Substitutions in a nanobody against a Polyangium DUF6968 protein

The target is a DUF6968 domain-containing protein from Polyangium: MSATMHTQELQWLPPEGGPARTITVTISPPEPQGDMYAAVIDIAGFDEPCTKRIYGADAEQAAELANKTVPALLDLRARGGTLTPTD

The starting nanobody, numbered sequentially rather than by an antibody scheme, is: QVQLVESGGALVQPGGSLRLSCAASGFTIDDYSISWYRQAPGKEREWVAAILPFDGITSYEDSVKGRFTISRDDARNTVYLQMNSLKPEDTAVYYCARADMEGNVLKRYWGQGTQVTVSS

Modelled complex:
């Protein structure tokens, strides 16, 4: 199995109103970093860019923790606004 | 099954303090983002604060910064909201929520809410 970058797009309706914005979430394939593995979460489209490096003891754990962290980062940045899939 | 139960809401005077609890069952609290929201009468539910999984980074809505503190007690599987220097505009039903991705949708699981009233 080759490493695969995971990308998804969402539409954000900010809580203060205004036009919907496209949010892009990218999770890199986990790669060795020191004695651990790291996956990088990139979230674009909010007012500020969001990049978070997630560490795990192996590639599977780094990916699992990254997937679990994405909803938290989205919730934090959405500030109560609505996030839905882009069609 | 995922369940969140808020408690600790009360009537307090302006300037007072109150601590809300959000007890979780069906999942381990430190594996997920937990947020507090509030809804005043006739208004939409608004985000107040969040705590991230694992490293416990916190964030706050501007009007509560410096007055409210979100924290997590992993042993009790509970998230808290410490509210100090309460103002009448803090009057609302307070909800805690867990955020998940289900497919490509951010979904929030809500508790039932606890009433906070700040009045002389």

All structures and binding effects described here are predictions, and none has been measured.

1. With M101Q+N104I, the modelled interaction gets weaker than in the starting design, which remains the current lead. In the binder's CDR3, M101 lies against target L10, P71 and L74, while N104 hydrogen-bonds to target Q8 and touches P85. The mutant cannot be placed reliably on the target. A polar glutamine may suit that hydrophobic patch poorly, but either substitution could be responsible.

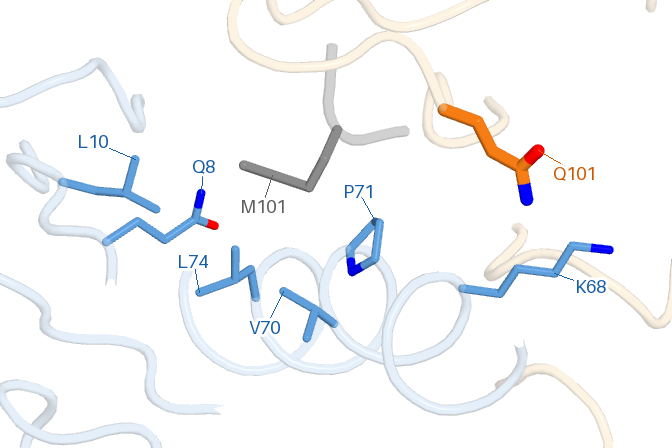
M101Q laid onto the earlier pose, with the old side chain gray, the new one orange and target residues, including L10, P71 and L74, blue. Throughout, dashed lines are the polar contacts of just the one model drawn; the text goes by what most predictions agree on, which may be fewer bonds.

2. S33V+F54W is predicted to impair binding. Binder S33 in CDR1 rests on target A72, and F54 in CDR2 on target L65 and K68. Both replacements add bulk, and valine also removes a hydroxyl, but without a dependable model of the complex the cause stays open.

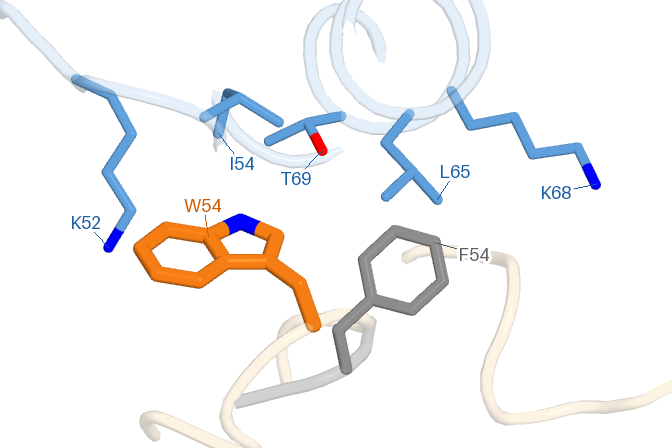
F54W overlaid on the earlier pose, near target L65, K68 and T69.

3. For S33R+A99Y, computed binding goes down. Both original side chains are small and face a target helix, S33 at A72 and CDR3 residue A99 at P71 and D75. Arginine and tyrosine may be too large for that space, although the mutant's own contacts are uncertain.

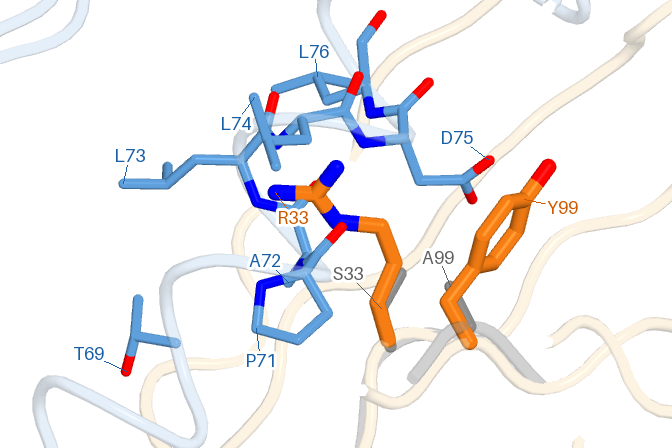
S33R+A99Y superimposed on the earlier pose, beside target P71, A72 and D75.

4. I57V leaves computed binding about the same and is not kept. Binder I57 in CDR2 only grazes target K52, and the shorter valine makes no lasting contact. The hydrogen bond from binder N104 to target Q8 also disappears, which suggests that neither contact contributes much.

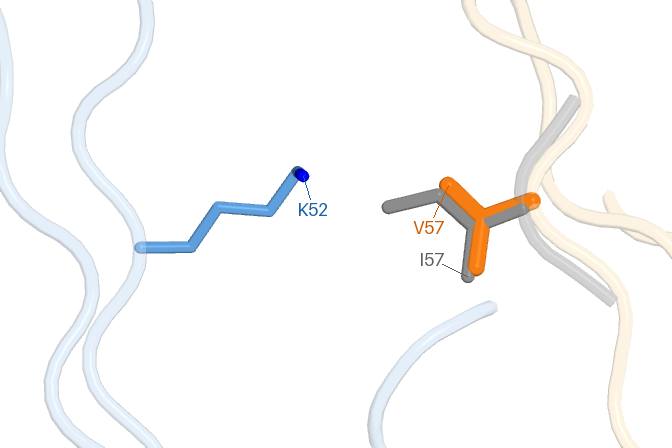
I57V beside target K52.

5. A50M has little effect on predicted binding, and the current lead stays. Binder A50 in CDR2 lies just within reach of target L76. Methionine could in principle extend that hydrophobic contact, but the mutant's placement is too uncertain to show whether it does.

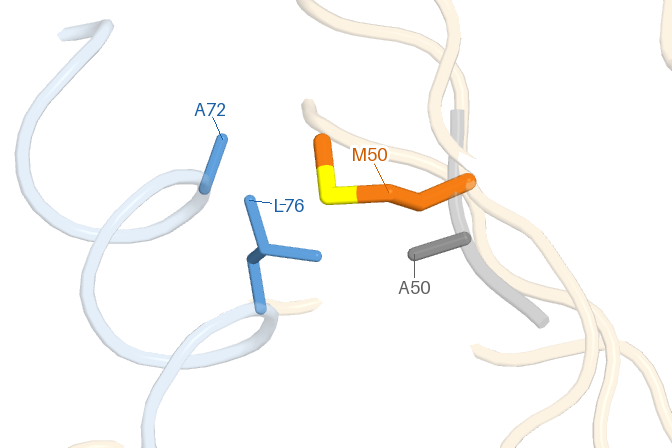
A50M with target A72 and L76.

6. I57S+N104G is predicted to improve binding and becomes the current lead. Binder S57 has no stable partner on the target. G104 gives up the hydrogen bond to target Q8 and only brushes Q8, L10, T84 and P85. These contacts do not explain the gain. Glycine may let CDR3 settle more comfortably, but the effects of the two substitutions cannot be separated.

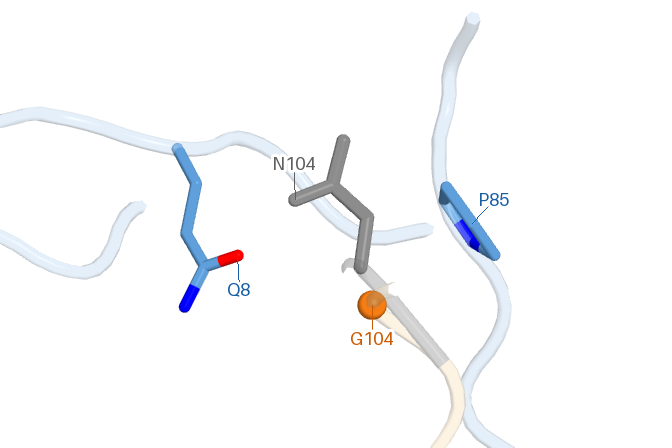
N104G near target Q8 and P85.

7. With S35H, the modelled interaction gets much weaker. In the current lead, the hydroxyl of CDR1 residue S35 hydrogen-bonds to target D75. No reliable arrangement emerges for the mutant. Histidine can also form hydrogen bonds, so the likelier difficulty is fitting its ring where a short serine sat.

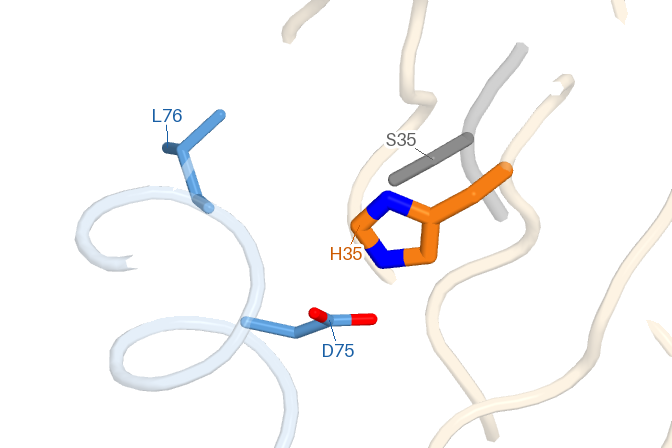
S35H next to target D75 and L76.

8. M101L leaves the modelled interaction essentially unchanged, so methionine stays. Leucine keeps the binder's contacts with target P71 and L74 but no longer reaches L10. A hydrophobic side chain against P71 and L74 appears to be enough at this position.

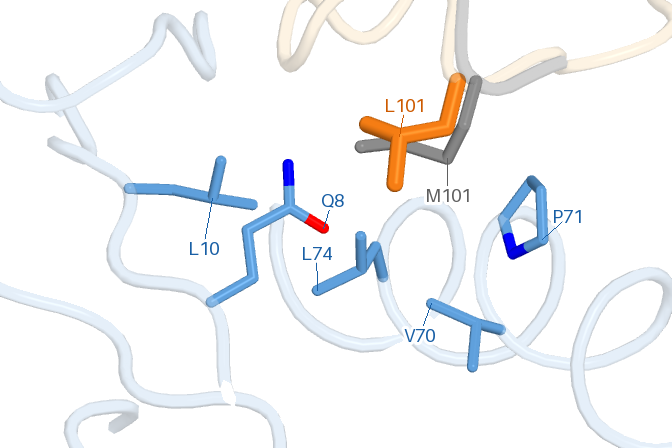
M101L among target L10, P71 and L74.

9. A99Y+R108Y sends computed binding sharply down. In CDR3, A99 sits against target D75, while R108 forms a salt bridge with D75, lies against G80 and hydrogen-bonds to the backbone of G81. The mutant has no trustworthy pose. Tyrosine at 108 cannot supply the positive charge, and tyrosine at 99 may crowd the helix, so both could contribute.

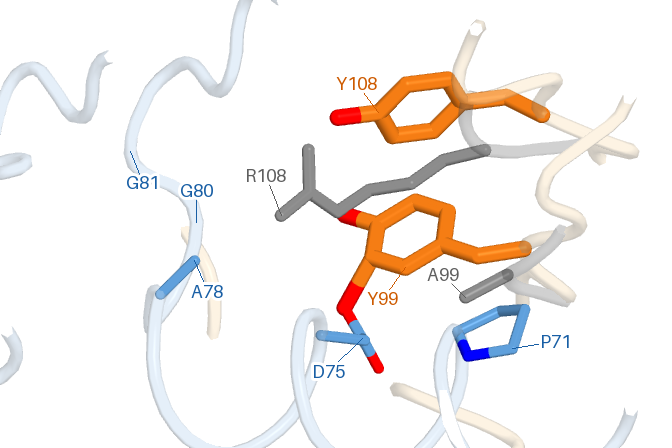
A99Y+R108Y with target P71, D75, G80 and G81.

10. S33D+D100N is predicted to impair binding. Binder S33 touches target A72, whereas D100 in CDR3 has only a glancing contact with target P71. Aspartate at 33 would bring a negative charge near target D75 and might be repelled. The mutant's geometry is unresolved, however, and an effect of D100N cannot be excluded.

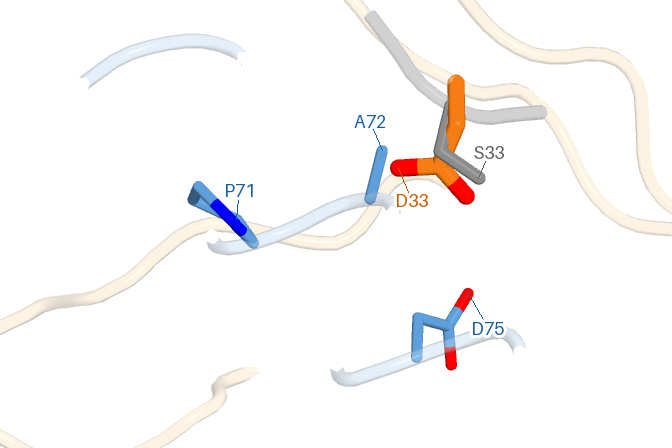
S33D near target P71, A72 and D75.

11. With S35Y, computed binding goes down. Tyrosine retains a hydroxyl but carries it much farther from the backbone than the serine that bonds to target D75. The new contacts cannot be established, yet the results for histidine and tyrosine together suggest that binder position 35 has little room for a ring.

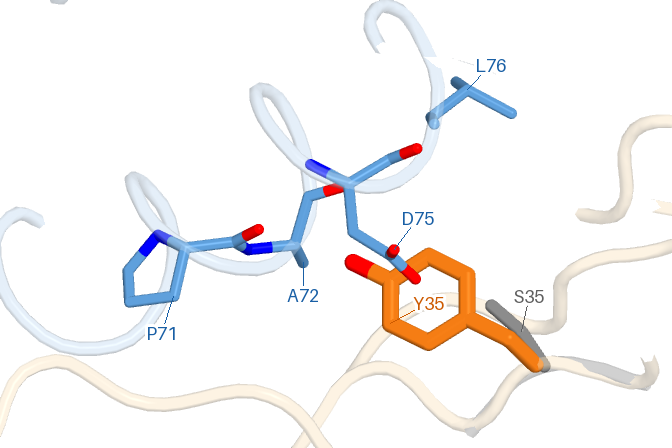
S35Y laid onto the earlier pose, beside target A72, D75 and L76.

12. G104W makes the modelled interaction stronger, and this mutant becomes the current lead. Where glycine only skimmed the surface, tryptophan packs against target Q8, L10, V25, V70 and P85. Its broad ring probably buries a largely hydrophobic patch that glycine left uncovered. Binder M101 loses its contact with target L10, a loss also tolerated in mutant 8. Because the substitution is made alone, the gain can be assigned to it.

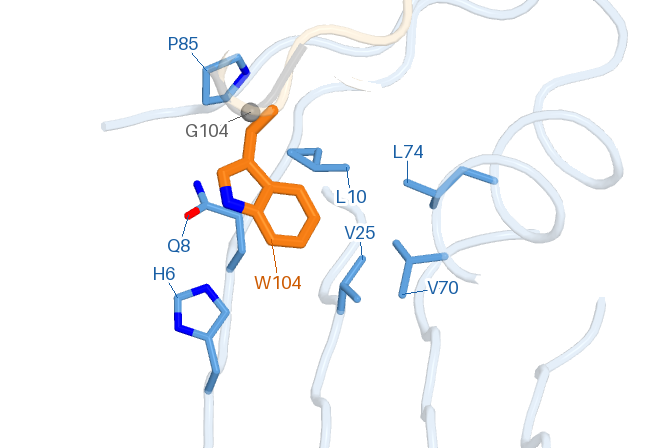
G104W among target Q8, L10, V25, V70 and P85.

13. After L52K+G103Q, predicted binding is about level, and neither substitution is kept. Binder L52 in CDR2 contacts target A72 and L76. The lysine lies against L73 and L76 but brings its charge close to the target's own K52, while binder Q103 just reaches target P85. Elsewhere, binder S33 gains a hydrogen bond to target D75 as Y37 loses its own, and binder W47 and F54 lose contact with target L76 and L65, respectively. The gains and losses may roughly cancel.

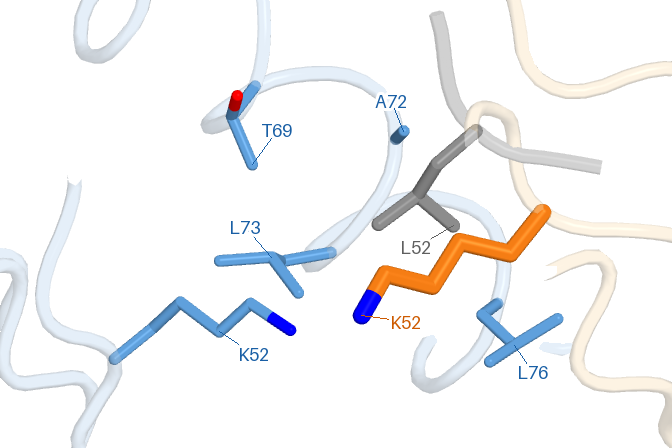
Binder L52K with target K52, A72, L73 and L76.

14. A99G+L106I makes the modelled interaction weaker. Binder L106 in CDR3 packs against target D75 and L83 and forms a backbone-to-backbone hydrogen bond with L83. Isoleucine contacts P71 and L74 instead, without that bond, and G99 hardly meets the helix. Binder S35 also loses its bond to target D75, and packing shifts around binder L52, P53 and M101. Isoleucine's branch near the backbone may disturb the pairing with the target strand, but this mutant does not isolate that effect.

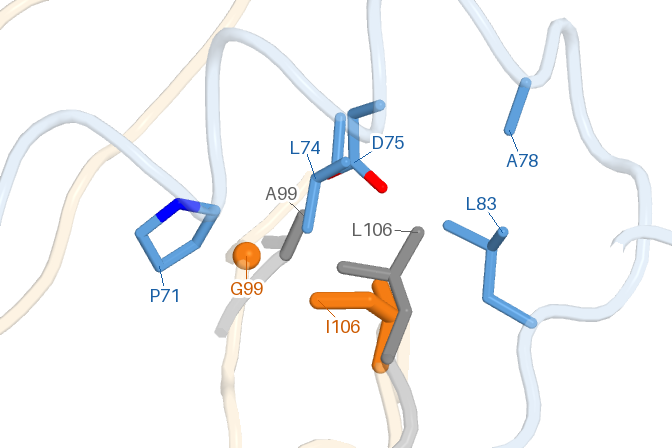
A99G+L106I near target P71, L74, D75 and L83.

15. S59H+A99D is predicted to impair binding greatly. Binder S59 in CDR2 makes only light contact with target L76, while A99 lies directly against target D75. Aspartate at 99 would put like charges side by side, a plausible cause of the drop. With no credible pose and a second substitution present, that remains an inference.

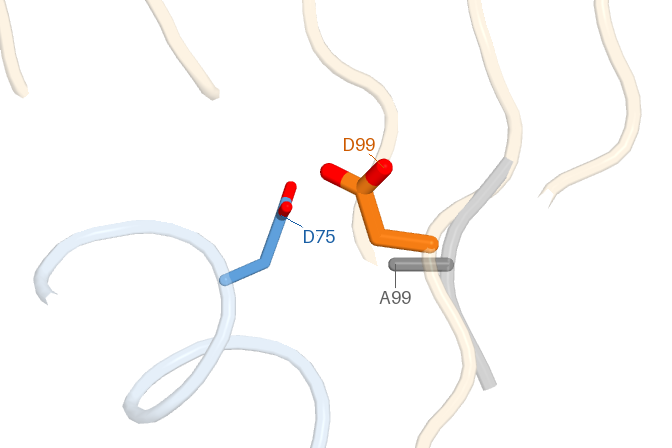
A99D overlaid on the earlier pose, next to target D75.

16. For P53T+R108L, computed binding goes down. In CDR2, threonine loses the contact that proline made with target A72. Leucine at 108 scarcely reaches target D75 and gives up arginine's salt bridge and its contacts with G80 and G81. Binder L106 also parts from target L83, and W104 from target L10. Together with mutant 9, this suggests that R108 helps anchor CDR3, although neither mutant changes it alone.

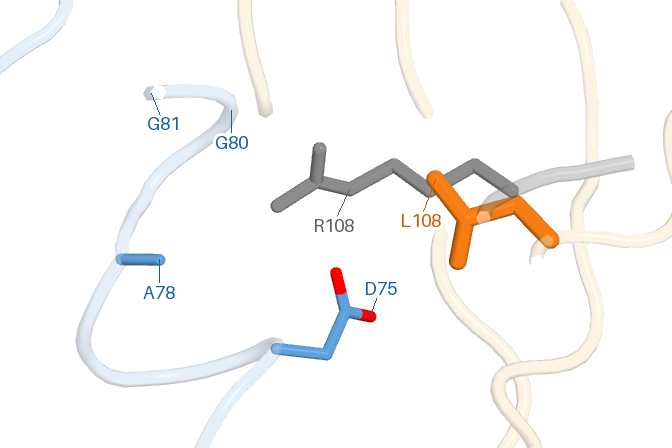
R108L with target D75, G80 and G81.

17. With S33T+A99G, computed binding goes up, giving a new current lead. Binder T33 keeps the contact with target A72, hydrogen-bonds to its backbone and also packs against D75 and L76. The backbone of G99 now hydrogen-bonds to target D75, while binder S35 and Y37 lose their bonds to it. Binder D31 gains a salt bridge with target K68, L52 reaches target L73, and W47 moves from target L76 to G80. Adding a methyl at 33 and removing one at 99 may let the helix sit more snugly. A99G also appears in mutant 14, where predicted binding falls, so it is no guarantee of a gain.

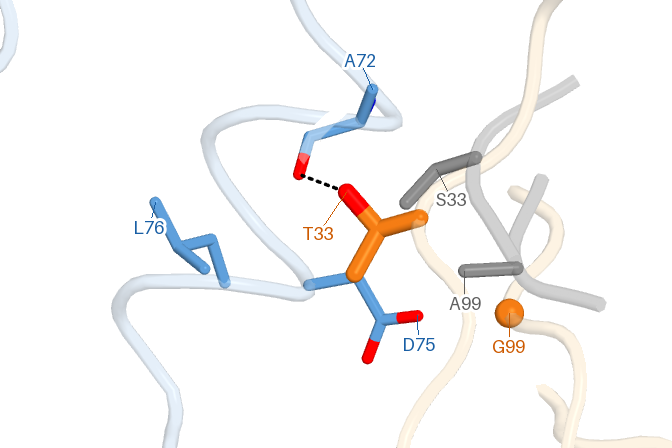
S33T+A99G beside target A72, D75 and L76.

18. T33R makes the modelled interaction far weaker, so threonine stays. Binder T33 fits closely against target A72, D75 and L76, and the arginine mutant cannot be positioned with confidence. A positive charge near D75 might look attractive, but the long side chain probably has no room, consistent with mutant 3.

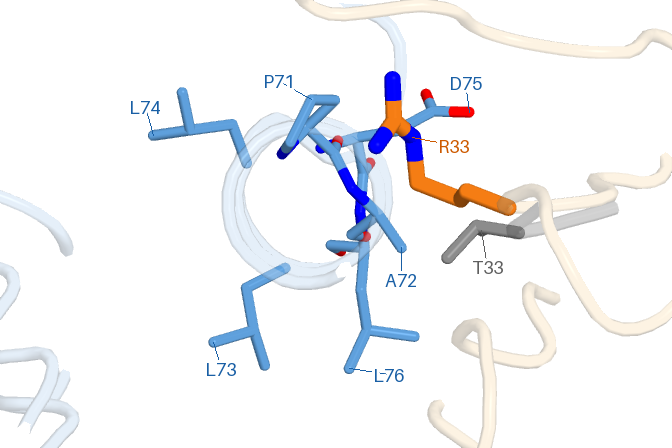
T33R superimposed on the earlier pose, near target A72, D75 and L76.

The best design overall carries S33T+I57S+A99G+N104W. Its predicted binding is far stronger than that of the start, and its interface is modelled with moderate confidence.

Its sequence is: QVQLVESGGALVQPGGSLRLSCAASGFTIDDYTISWYRQAPGKEREWVAAILPFDGSTSYEDSVKGRFTISRDDARNTVYLQMNSLKPEDTAVYYCARGDMEGWVLKRYWGQGTQVTVSS

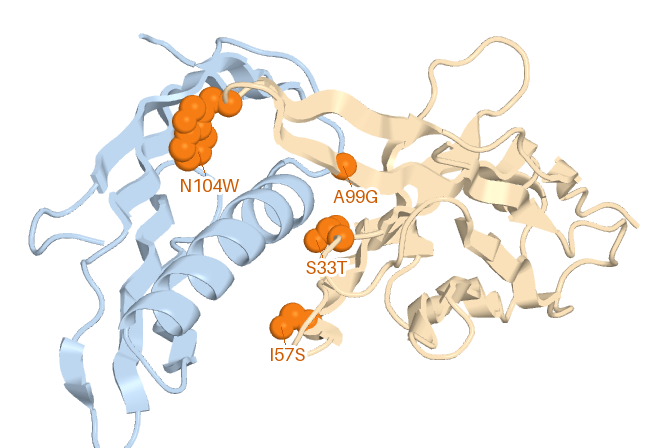
The whole final complex, with the target pale blue, the binder pale orange and the side chains that differ from the start as orange spheres.

The predictions favor a binder that fits closely against the target helix around A72, D75 and L76, using small residues: threonine at 33 together with glycine at 99, and serine at 35. They also favor keeping R108 for its salt bridge with target D75, and L106 for its packing and backbone pairing with target L83. A large aromatic residue suits binder position 104, where tryptophan covers target L10, V25, V70 and P85, and either methionine or leucine serves at 101. In the final model, binder L52, P53 and F54 add packing along the helix, while D31 and D55 pair with target K68 and K52, though the individual worth of these contacts is not established.

The predictions disfavor arginine at binder position 33 and rings at 35. On the less direct evidence of paired substitutions, they also argue against bulk at 99, negative charge at 33 or 99 near target D75, a polar residue at 101, and replacing L106 or R108.